Scientist: This site on Arabidopsis thaliana Mitochondrial Rho GTPase 3 (MIRO3) mixes charged and hydrophobic side chains on a largely helical surface. How can a nanobody cover the oily parts without leaving buried charges unpaired?

The target sequence is: RKVVQCFVFGPKNAGKSALLNQFIGRSYDDDSNNNNGSTDEHYAVNMVKEPGVISDTDKTLVLKEVRIKDDGFMLSKEALAACDVAIFIYDSSDEYSWNRAVDMLAEVATIAKDSGYVFPCLMVAAKTDLDPFPVAIQESTRVTQDIGIDAPIPISSKLGDVSNLFRKILTAAEN

The starting nanobody is: QLQLQESGPGLVKPSETLSLTCTVSGGSISSGSYYWSWIRQPPGKGLEWIGHIWYSGRTYYNPSLKNRVTISVDTSKNQFSLKLSSVTAADTAVYYCARERIFYEAFDSRGQGTLVTVSS

Folding the sequences together gives this model.
Amino acid sequence: RKVVQCFVFGPKNAGKSALLNQFIGRSYDDDSNNNNGSTDEHYAVNMVKEPGVISDTDKTLVLKEVRIKDDGFMLSKEALAACDVAIFIYDSSDEYSWNRAVDMLAEVATIAKDSGYVFPCLMVAAKTDLDPFPVAIQESTRVTQDIGIDAPIPISSKLGDVSNLFRKILTAAEN
Amino acid sequence: QLQLQESGPGLVKPSETLSLTCTVSGGSISSGSYYWSWIRQPPGKGLEWIGHIWYSGRTYYNPSLKNRVTISVDTSKNQFSLKLSSVTAADTAVYYCARERIFYEAFDSRGQGTLVTVSS
Repeated sequence: RKVVQCFVFGPKNAGKSALLNQFIGRSYDDDSNNNNGSTDEHYAVNMVKEPGVISDTDKTLVLKEVRIKDDGFMLSKEALAACDVAIFIYDSSDEYSWNRAVDMLAEVATIAKDSGYVFPCLMVAAKTDLDPFPVAIQESTRVTQDIGIDAPIPISSKLGDVSNLFRKILTAAEN
Repeated sequence: QLQLQESGPGLVKPSETLSLTCTVSGGSISSGSYYWSWIRQPPGKGLEWIGHIWYSGRTYYNPSLKNRVTISVDTSKNQFSLKLSSVTAADTAVYYCARERIFYEAFDSRGQGTLVTVSS
């Protein structure tokens, strides 16, 4: 698999746009403006290089911030057909942000199940440099265990934590 | 065509419970893509979000009101409701029910609103 489509969900102000901007900023530091595979308004595209011992496999990661325009409804089964990995970002200091991300995950999972799609889902705890909301660790641990997914991946340091997230996304898509 | 209609008493005595119902027509309340929300506007002030309910029964309330608010859903009647306990004159407002897309954080439909006055 050479191109990984990662759908990015999460409430407003959880850090979706910041993540996409960081992803673009890390990849196009040297080139002329002509070779900008960077995002238009809702997408960010970059290559993720993992210097491996054996494989020199290039992987293109596409982060798609999910937005739903008028007339429509919705996250449709057709839209999910392209999803290889879904991530759900929440502000770890904000209980409302957490609750909404959980609901988004549940609805995505329902639509995927009804459509016969199987793809991994990851929770991402953003803004971990701020104090977490009360019971955040207990709630996130309980909910992710009940759903059968990994504990939320923390991001707080933009450079270090973000690189680890991209690697975890690619690893999830492989399995 | 989706329509939302508020109903309930327009006058409530202080310390009692304000109770409103929203009837949804032209669409199903059982969709997982939407929150069903209550909003109010006190005279001369901006809109204040009260809370919402998902069709599964999961709720979230405005922290400033959460100890007095109950929102519930009755999928068999395609309705959802608001109860606000221990009301005072500060709770006098136009109350609206609304639909919000879970993935696009904006209200895409709203009722006409109903004035509830808290007065002796």

Colleague: The structures and binding effects here are model predictions, so experiments might show something different. Numbering is sequential along each chain rather than by an antibody scheme. Initially, the binder's CDR3 loop sets Phe103 in a hydrophobic patch, while its CDR2 loop lies against target Tyr96 and Asp103.

Scientist: Binder Arg58 hydrogen-bonds to target Asn99 and pairs with Asp103. Binder Ile102 touches target Asp103 and Met104, with a backbone hydrogen bond to Arg100. How would Arg58His with Ile102Gln change engagement?

Colleague: Predicted engagement is far weaker, so the starting design remains the parent sequence. No reliable pose emerges. Losing a salt bridge or making a packing residue polar could each be responsible.

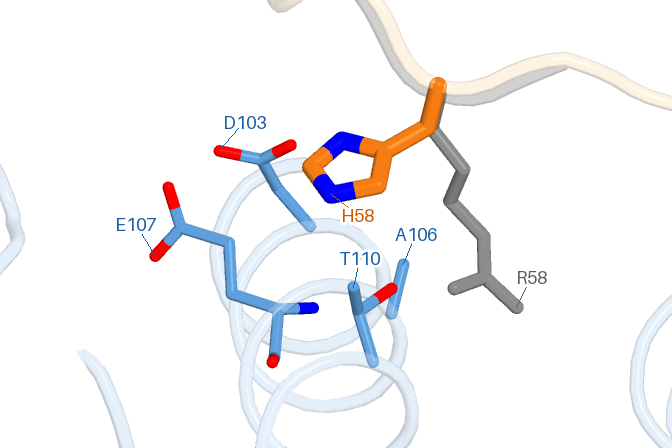
Arg58His near target Asp103 and Glu107, with the old binder laid onto the new pose, the old side chain gray, the new one orange and target residues blue. Throughout, dashed lines are the polar contacts of just the one model drawn; the discussion ignores those that don't recur across predictions.

Scientist: Binder Ser33, in CDR1, hydrogen-bonds to target Glu107. Does Ser33Met gain or lose affinity?

Colleague: It loses predicted affinity and is dropped. Methionine rests against target Leu75 and Glu107, and several other contacts shift. The added packing may not repay the lost hydrogen bond to a carboxylate.

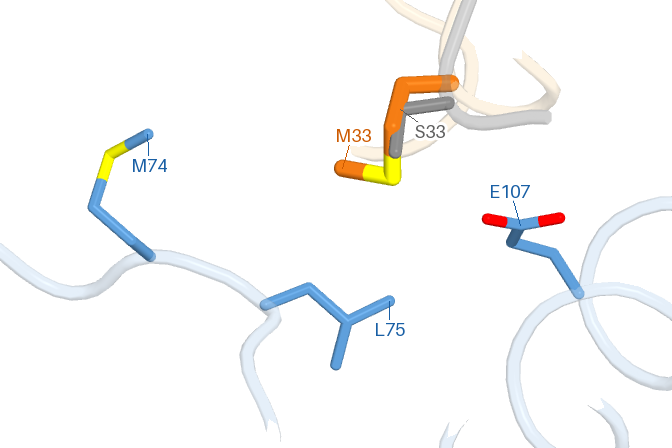
Ser33Met beside target Met74, Leu75 and Glu107.

Scientist: In CDR3, binder Tyr104 touches target Ile68, while binder Ala106 has no consistent partner. How does Tyr104Leu with Ala106Tyr fare against the parent sequence?

Colleague: It fares better in the predictions, and both mutations are kept. Leucine still touches target Ile68, and the new tyrosine finds no lasting contact, so the contacts don't explain the gain.

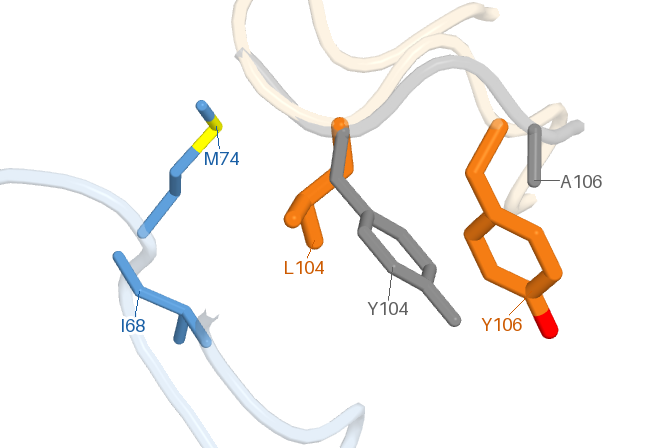
Tyr104Leu and Ala106Tyr with target Ile68 and Met74.

Scientist: Binder Ser33 now grazes target Glu107, binder Tyr60 in CDR2 lies across target Glu95, Tyr96 and Asn99, and binder Leu104 meets target Ile68. Is a design with Ser33Phe, Tyr60Asn and Leu104Met worse at binding?

Colleague: Yes, it is predicted to be far worse and is set aside. Its placement is uncertain. Crowding at binder position 33 or losing the tyrosine ring are plausible causes, but neither is isolated.

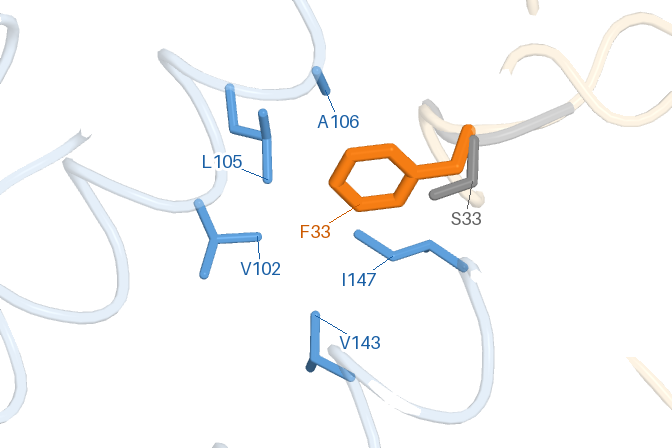
Ser33Phe near target Val102, Leu105 and Ala106, with the old binder laid onto the new pose.

Scientist: Alongside Tyr60 in CDR2, binder His52 touches target Tyr96, and binder Trp54 covers target Asp103 and Ala106. What is the expected outcome of His52Leu, Trp54Phe and Tyr60Asn?

Colleague: Binding is expected to fall sharply, so the parent sequence stands. There is no dependable pose to inspect, though changing three rings together may dismantle this loop's packing surface.

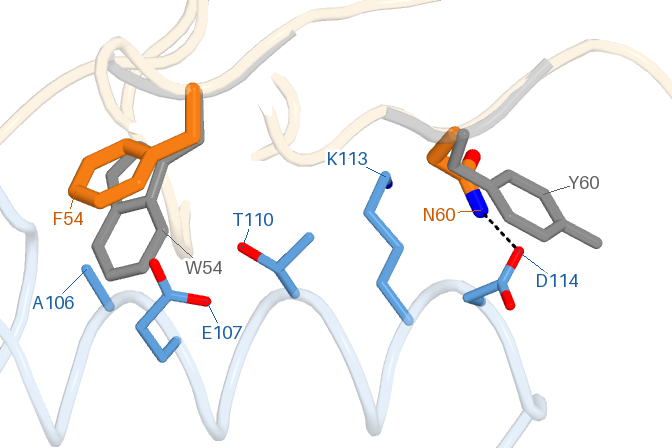
Tyr60Asn and Trp54Phe with target Ala106, Glu107 and Thr110, the old binder laid onto the new pose.

Scientist: How would Leu104Met alone change engagement, given that the leucine rests on target Ile68?

Colleague: It weakens modelled engagement, so leucine stays. Methionine reaches the same residue, leaving no explanation in the contacts. Its more flexible chain might cost more to hold still.

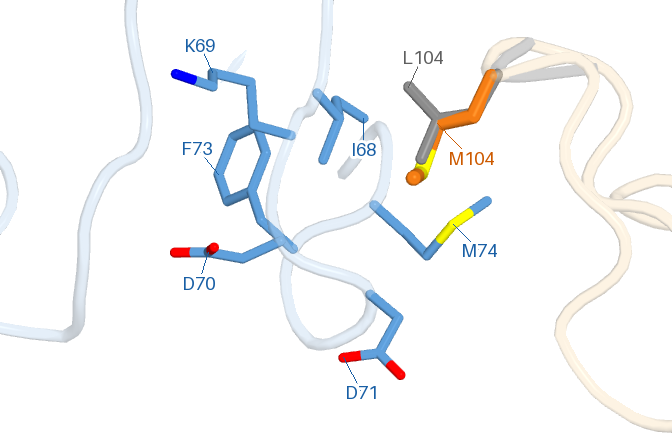
Leu104Met beside target Ile68, Lys69 and Asp70.

Scientist: Binder Phe103 nestles against target Phe9, Leu75, Met104, Glu107 and Val108. Binder Leu104 touches target Ile68, and binder Tyr106 has no regular partner. Do Phe103Tyr, Leu104Glu and Tyr106Glu together gain or lose affinity?

Colleague: They gain a little predicted affinity, giving a new parent sequence. Binder Tyr103 keeps the hydrophobic patch, exchanging target Glu107 for Ile68. Binder Glu104 touches target Ile68 and makes a backbone hydrogen bond to target Lys12 as binder Glu105 loses one. Binder Glu106 just brushes that lysine. Negative charge near it may help, but no single mutation can take the credit.

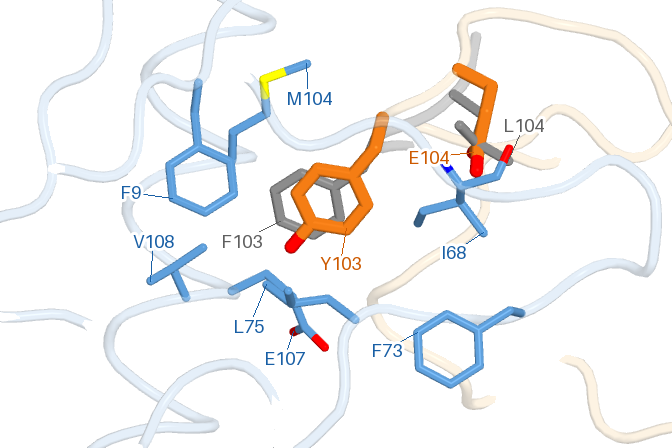
Phe103Tyr and Leu104Glu with target Phe9, Ile68, Leu75, Met104 and Val108.

Scientist: Binder Trp54 now covers target Asp103, Ala106 and Glu107, while binder Tyr60 still spans target Glu95, Tyr96 and Asn99. How does Trp54Lys with Tyr60Val fare?

Colleague: Its computed binding is far worse, and neither mutation is kept. The pose is too uncertain to assign contacts. Neither replacement offers a broad, flat ring, which may leave CDR2 with too little packing.

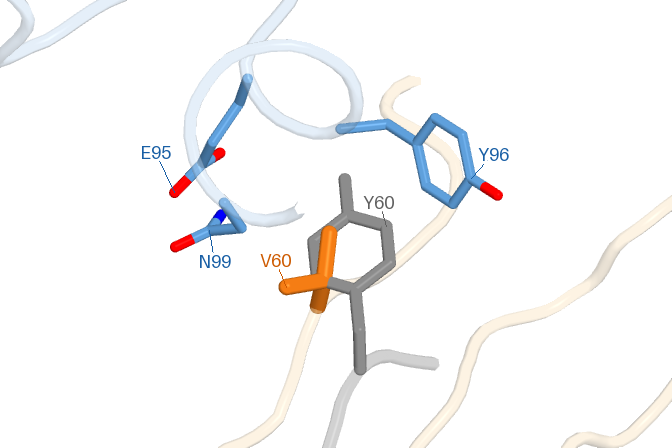
Tyr60Val with target Glu95, Tyr96 and Asn99.

Scientist: In CDR3, binder Arg101 makes a backbone hydrogen bond to target Arg100, and binder Tyr103 occupies the patch around target Phe9. Is Arg101Lys with Tyr103Trp worse at binding than the parent sequence?

Colleague: No, it is predicted to be better, and both carry forward. Binder Lys101 trades that hydrogen bond for a salt bridge with target Asp71. Binder Trp103 touches target Phe9, Ile68, Met104, Glu107 and Val108, while binder Glu104 leaves Ile68. The new charge pair, the larger ring or both could account for the gain.

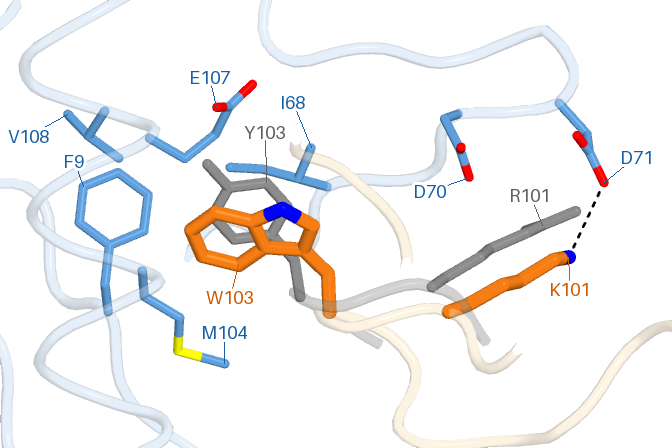
Tyr103Trp and Arg101Lys with target Phe9, Ile68, Asp71 and Met104.

Scientist: With that tryptophan in the patch and binder Glu104 keeping its backbone bond to target Lys12, what is expected from Trp103Phe with Glu104Asp?

Colleague: Predicted binding is about unchanged, so the parent sequence stays. Phenylalanine keeps the ring's partners and adds target Leu75, and CDR1 gains contacts with target Met74 and Glu107. However, the aspartate, touching target Ile68, sits near the like-charged Asp70, and binder Arg58 loses a hydrogen bond to target Asn99. These effects may cancel.

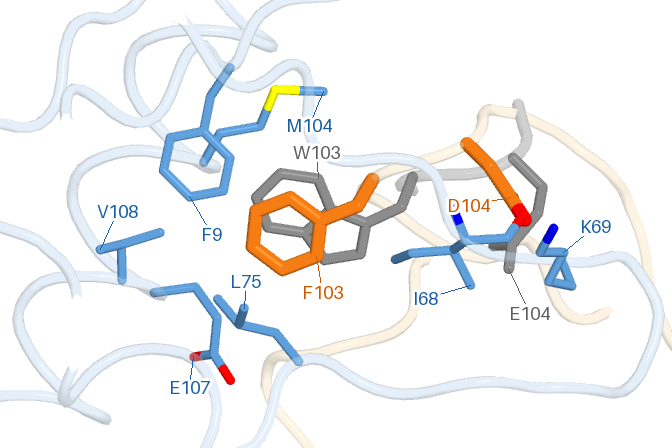
Trp103Phe and Glu104Asp with target Phe9, Ile68, Leu75 and Met104.

Scientist: How would Tyr60Lys with Glu104Gln change engagement? They replace the ring over target Glu95, Tyr96 and Asn99 and the glutamate bonded to target Lys12.

Colleague: Modelled engagement weakens greatly, and the design is discarded. Binder Lys60 hydrogen-bonds to target Asn99 and pairs with Glu139. Binder Gln104 keeps the bond to target Lys12 and adds Ile68 and Lys69 contacts. Yet target Tyr96 loses its packing with binder positions 52 and 60, suggesting that the extra polar contacts cannot replace that aromatic cluster.

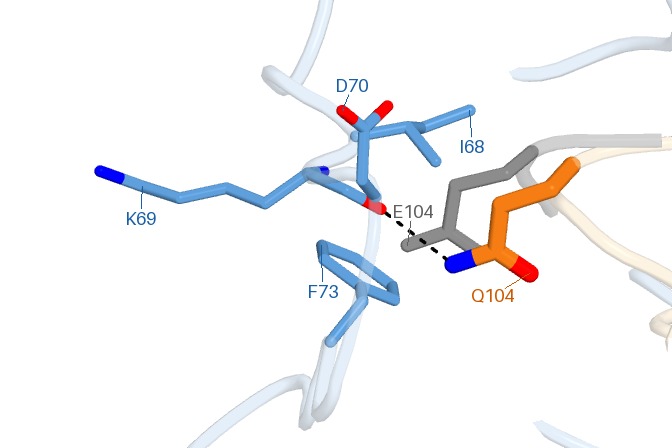
Glu104Gln beside target Ile68, Lys69, Asp70 and Phe73.

Scientist: Binder Ile102 touches target Met104 and has its backbone bond to Arg100, next to binder Trp103 in the hydrophobic patch. Does Ile102Met with Trp103Phe gain or lose affinity?

Colleague: It gains predicted affinity and becomes the parent sequence. Binder Met102 keeps the backbone bond and stretches across target Asp103, Met104 and Glu107. Binder Phe103 holds target Phe9, Met104, Glu107 and Val108. Hydrogen bonds also return from binder Ser33 to target Glu107 and from binder position 101 to target Arg100. The unbranched methionine may follow the helix better, although its effect is not isolated.

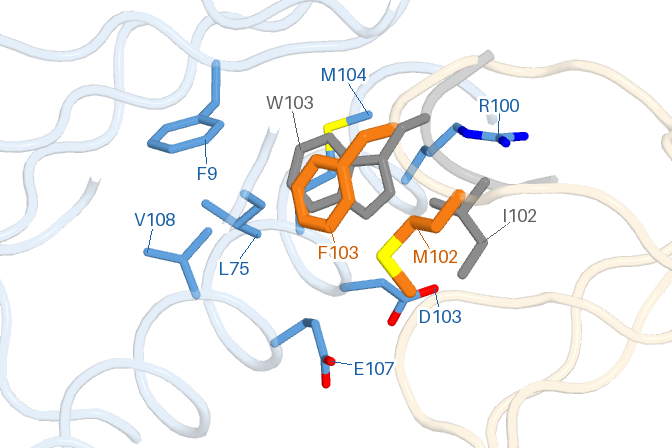
Trp103Phe and Ile102Met with target Phe9, Arg100, Asp103, Met104 and Glu107.

Scientist: Binder Trp54 still lies on target Asp103, Ala106 and Glu107. How does Trp54Arg alone fare?

Colleague: About equally in the predictions, so tryptophan is retained. Arginine touches target Asp103 and forms a salt bridge with Glu107, while binder Met102 loses its contact there. The charge pair and new CDR1 packing on target Met74 may offset the missing ring.

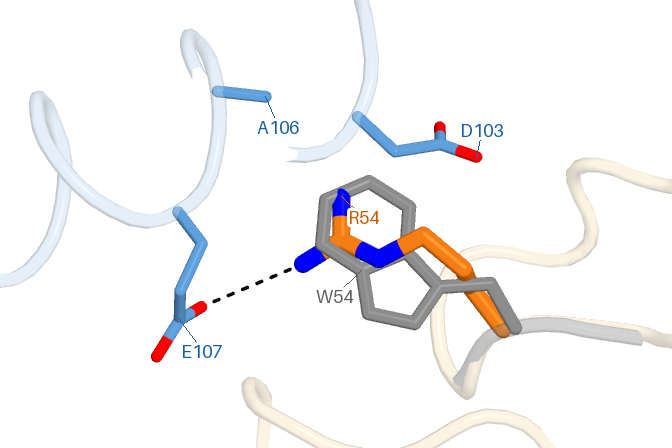
Trp54Arg with target Asp103, Ala106 and Glu107.

Scientist: Is Trp54Asn, which puts a small amide over those same three residues, worse at binding?

Colleague: No, it is computed to be roughly equivalent, and the parent sequence stands. Asparagine only skims target Asp103, while binder Tyr55 gains a hydrogen bond to target Glu107. The tryptophan seems dispensable here, which casts more suspicion on replacing Tyr60 in the designs that change both.

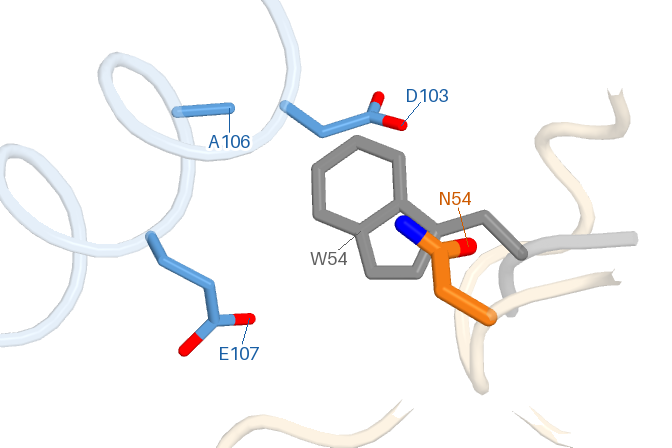
Trp54Asn with target Asp103, Ala106 and Glu107.

Scientist: Which design is best overall?

Colleague: The one that differs from the start by Arg101Lys, Ile102Met, Tyr104Glu and Ala106Glu, with far better predicted binding than the starting nanobody.

Its sequence is: QLQLQESGPGLVKPSETLSLTCTVSGGSISSGSYYWSWIRQPPGKGLEWIGHIWYSGRTYYNPSLKNRVTISVDTSKNQFSLKLSSVTAADTAVYYCAREKMFEEEFDSRGQGTLVTVSS

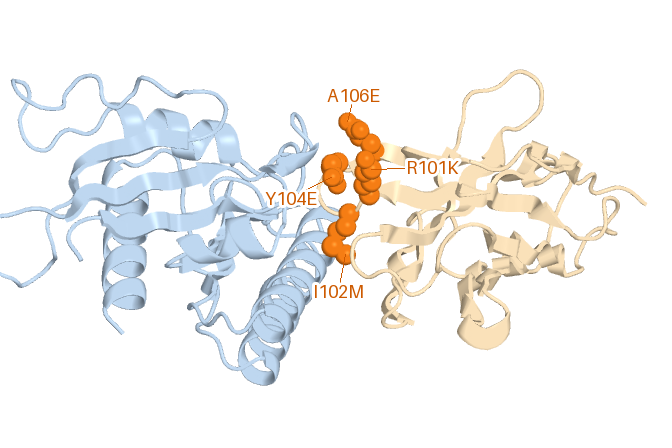
The whole final complex, with the target pale blue, the binder pale orange and side chains that differ from the start as orange spheres.

Scientist: What does this target want from a binder?

Colleague: The predictions favor an aromatic ring at binder position 103 against target Phe9, Met104 and Val108. Phenylalanine, tyrosine and tryptophan all fit, and the best design pairs phenylalanine with a flexible, hydrophobic Met102. They also favor keeping binder Trp49, His52 and Tyr60 around target Tyr96.

Polar contacts complete the modelled interface. Binder Tyr35 and Arg58 meet target Asp103, binder Ser33 bonds to target Glu107, binder Lys101 and Met102 make backbone bonds to target Arg100, and binder Glu105 reaches target Lys12. Binder position 54 tolerates polar replacements, and positions 104 and 106 accept glutamate without holding steady contacts in the final complex.

The predictions argue against methionine at binder positions 33 and 104, and against combining Arg58His with Ile102Gln. Above all, they favor keeping Tyr60, since every design replacing it fares far worse, although it is never mutated alone.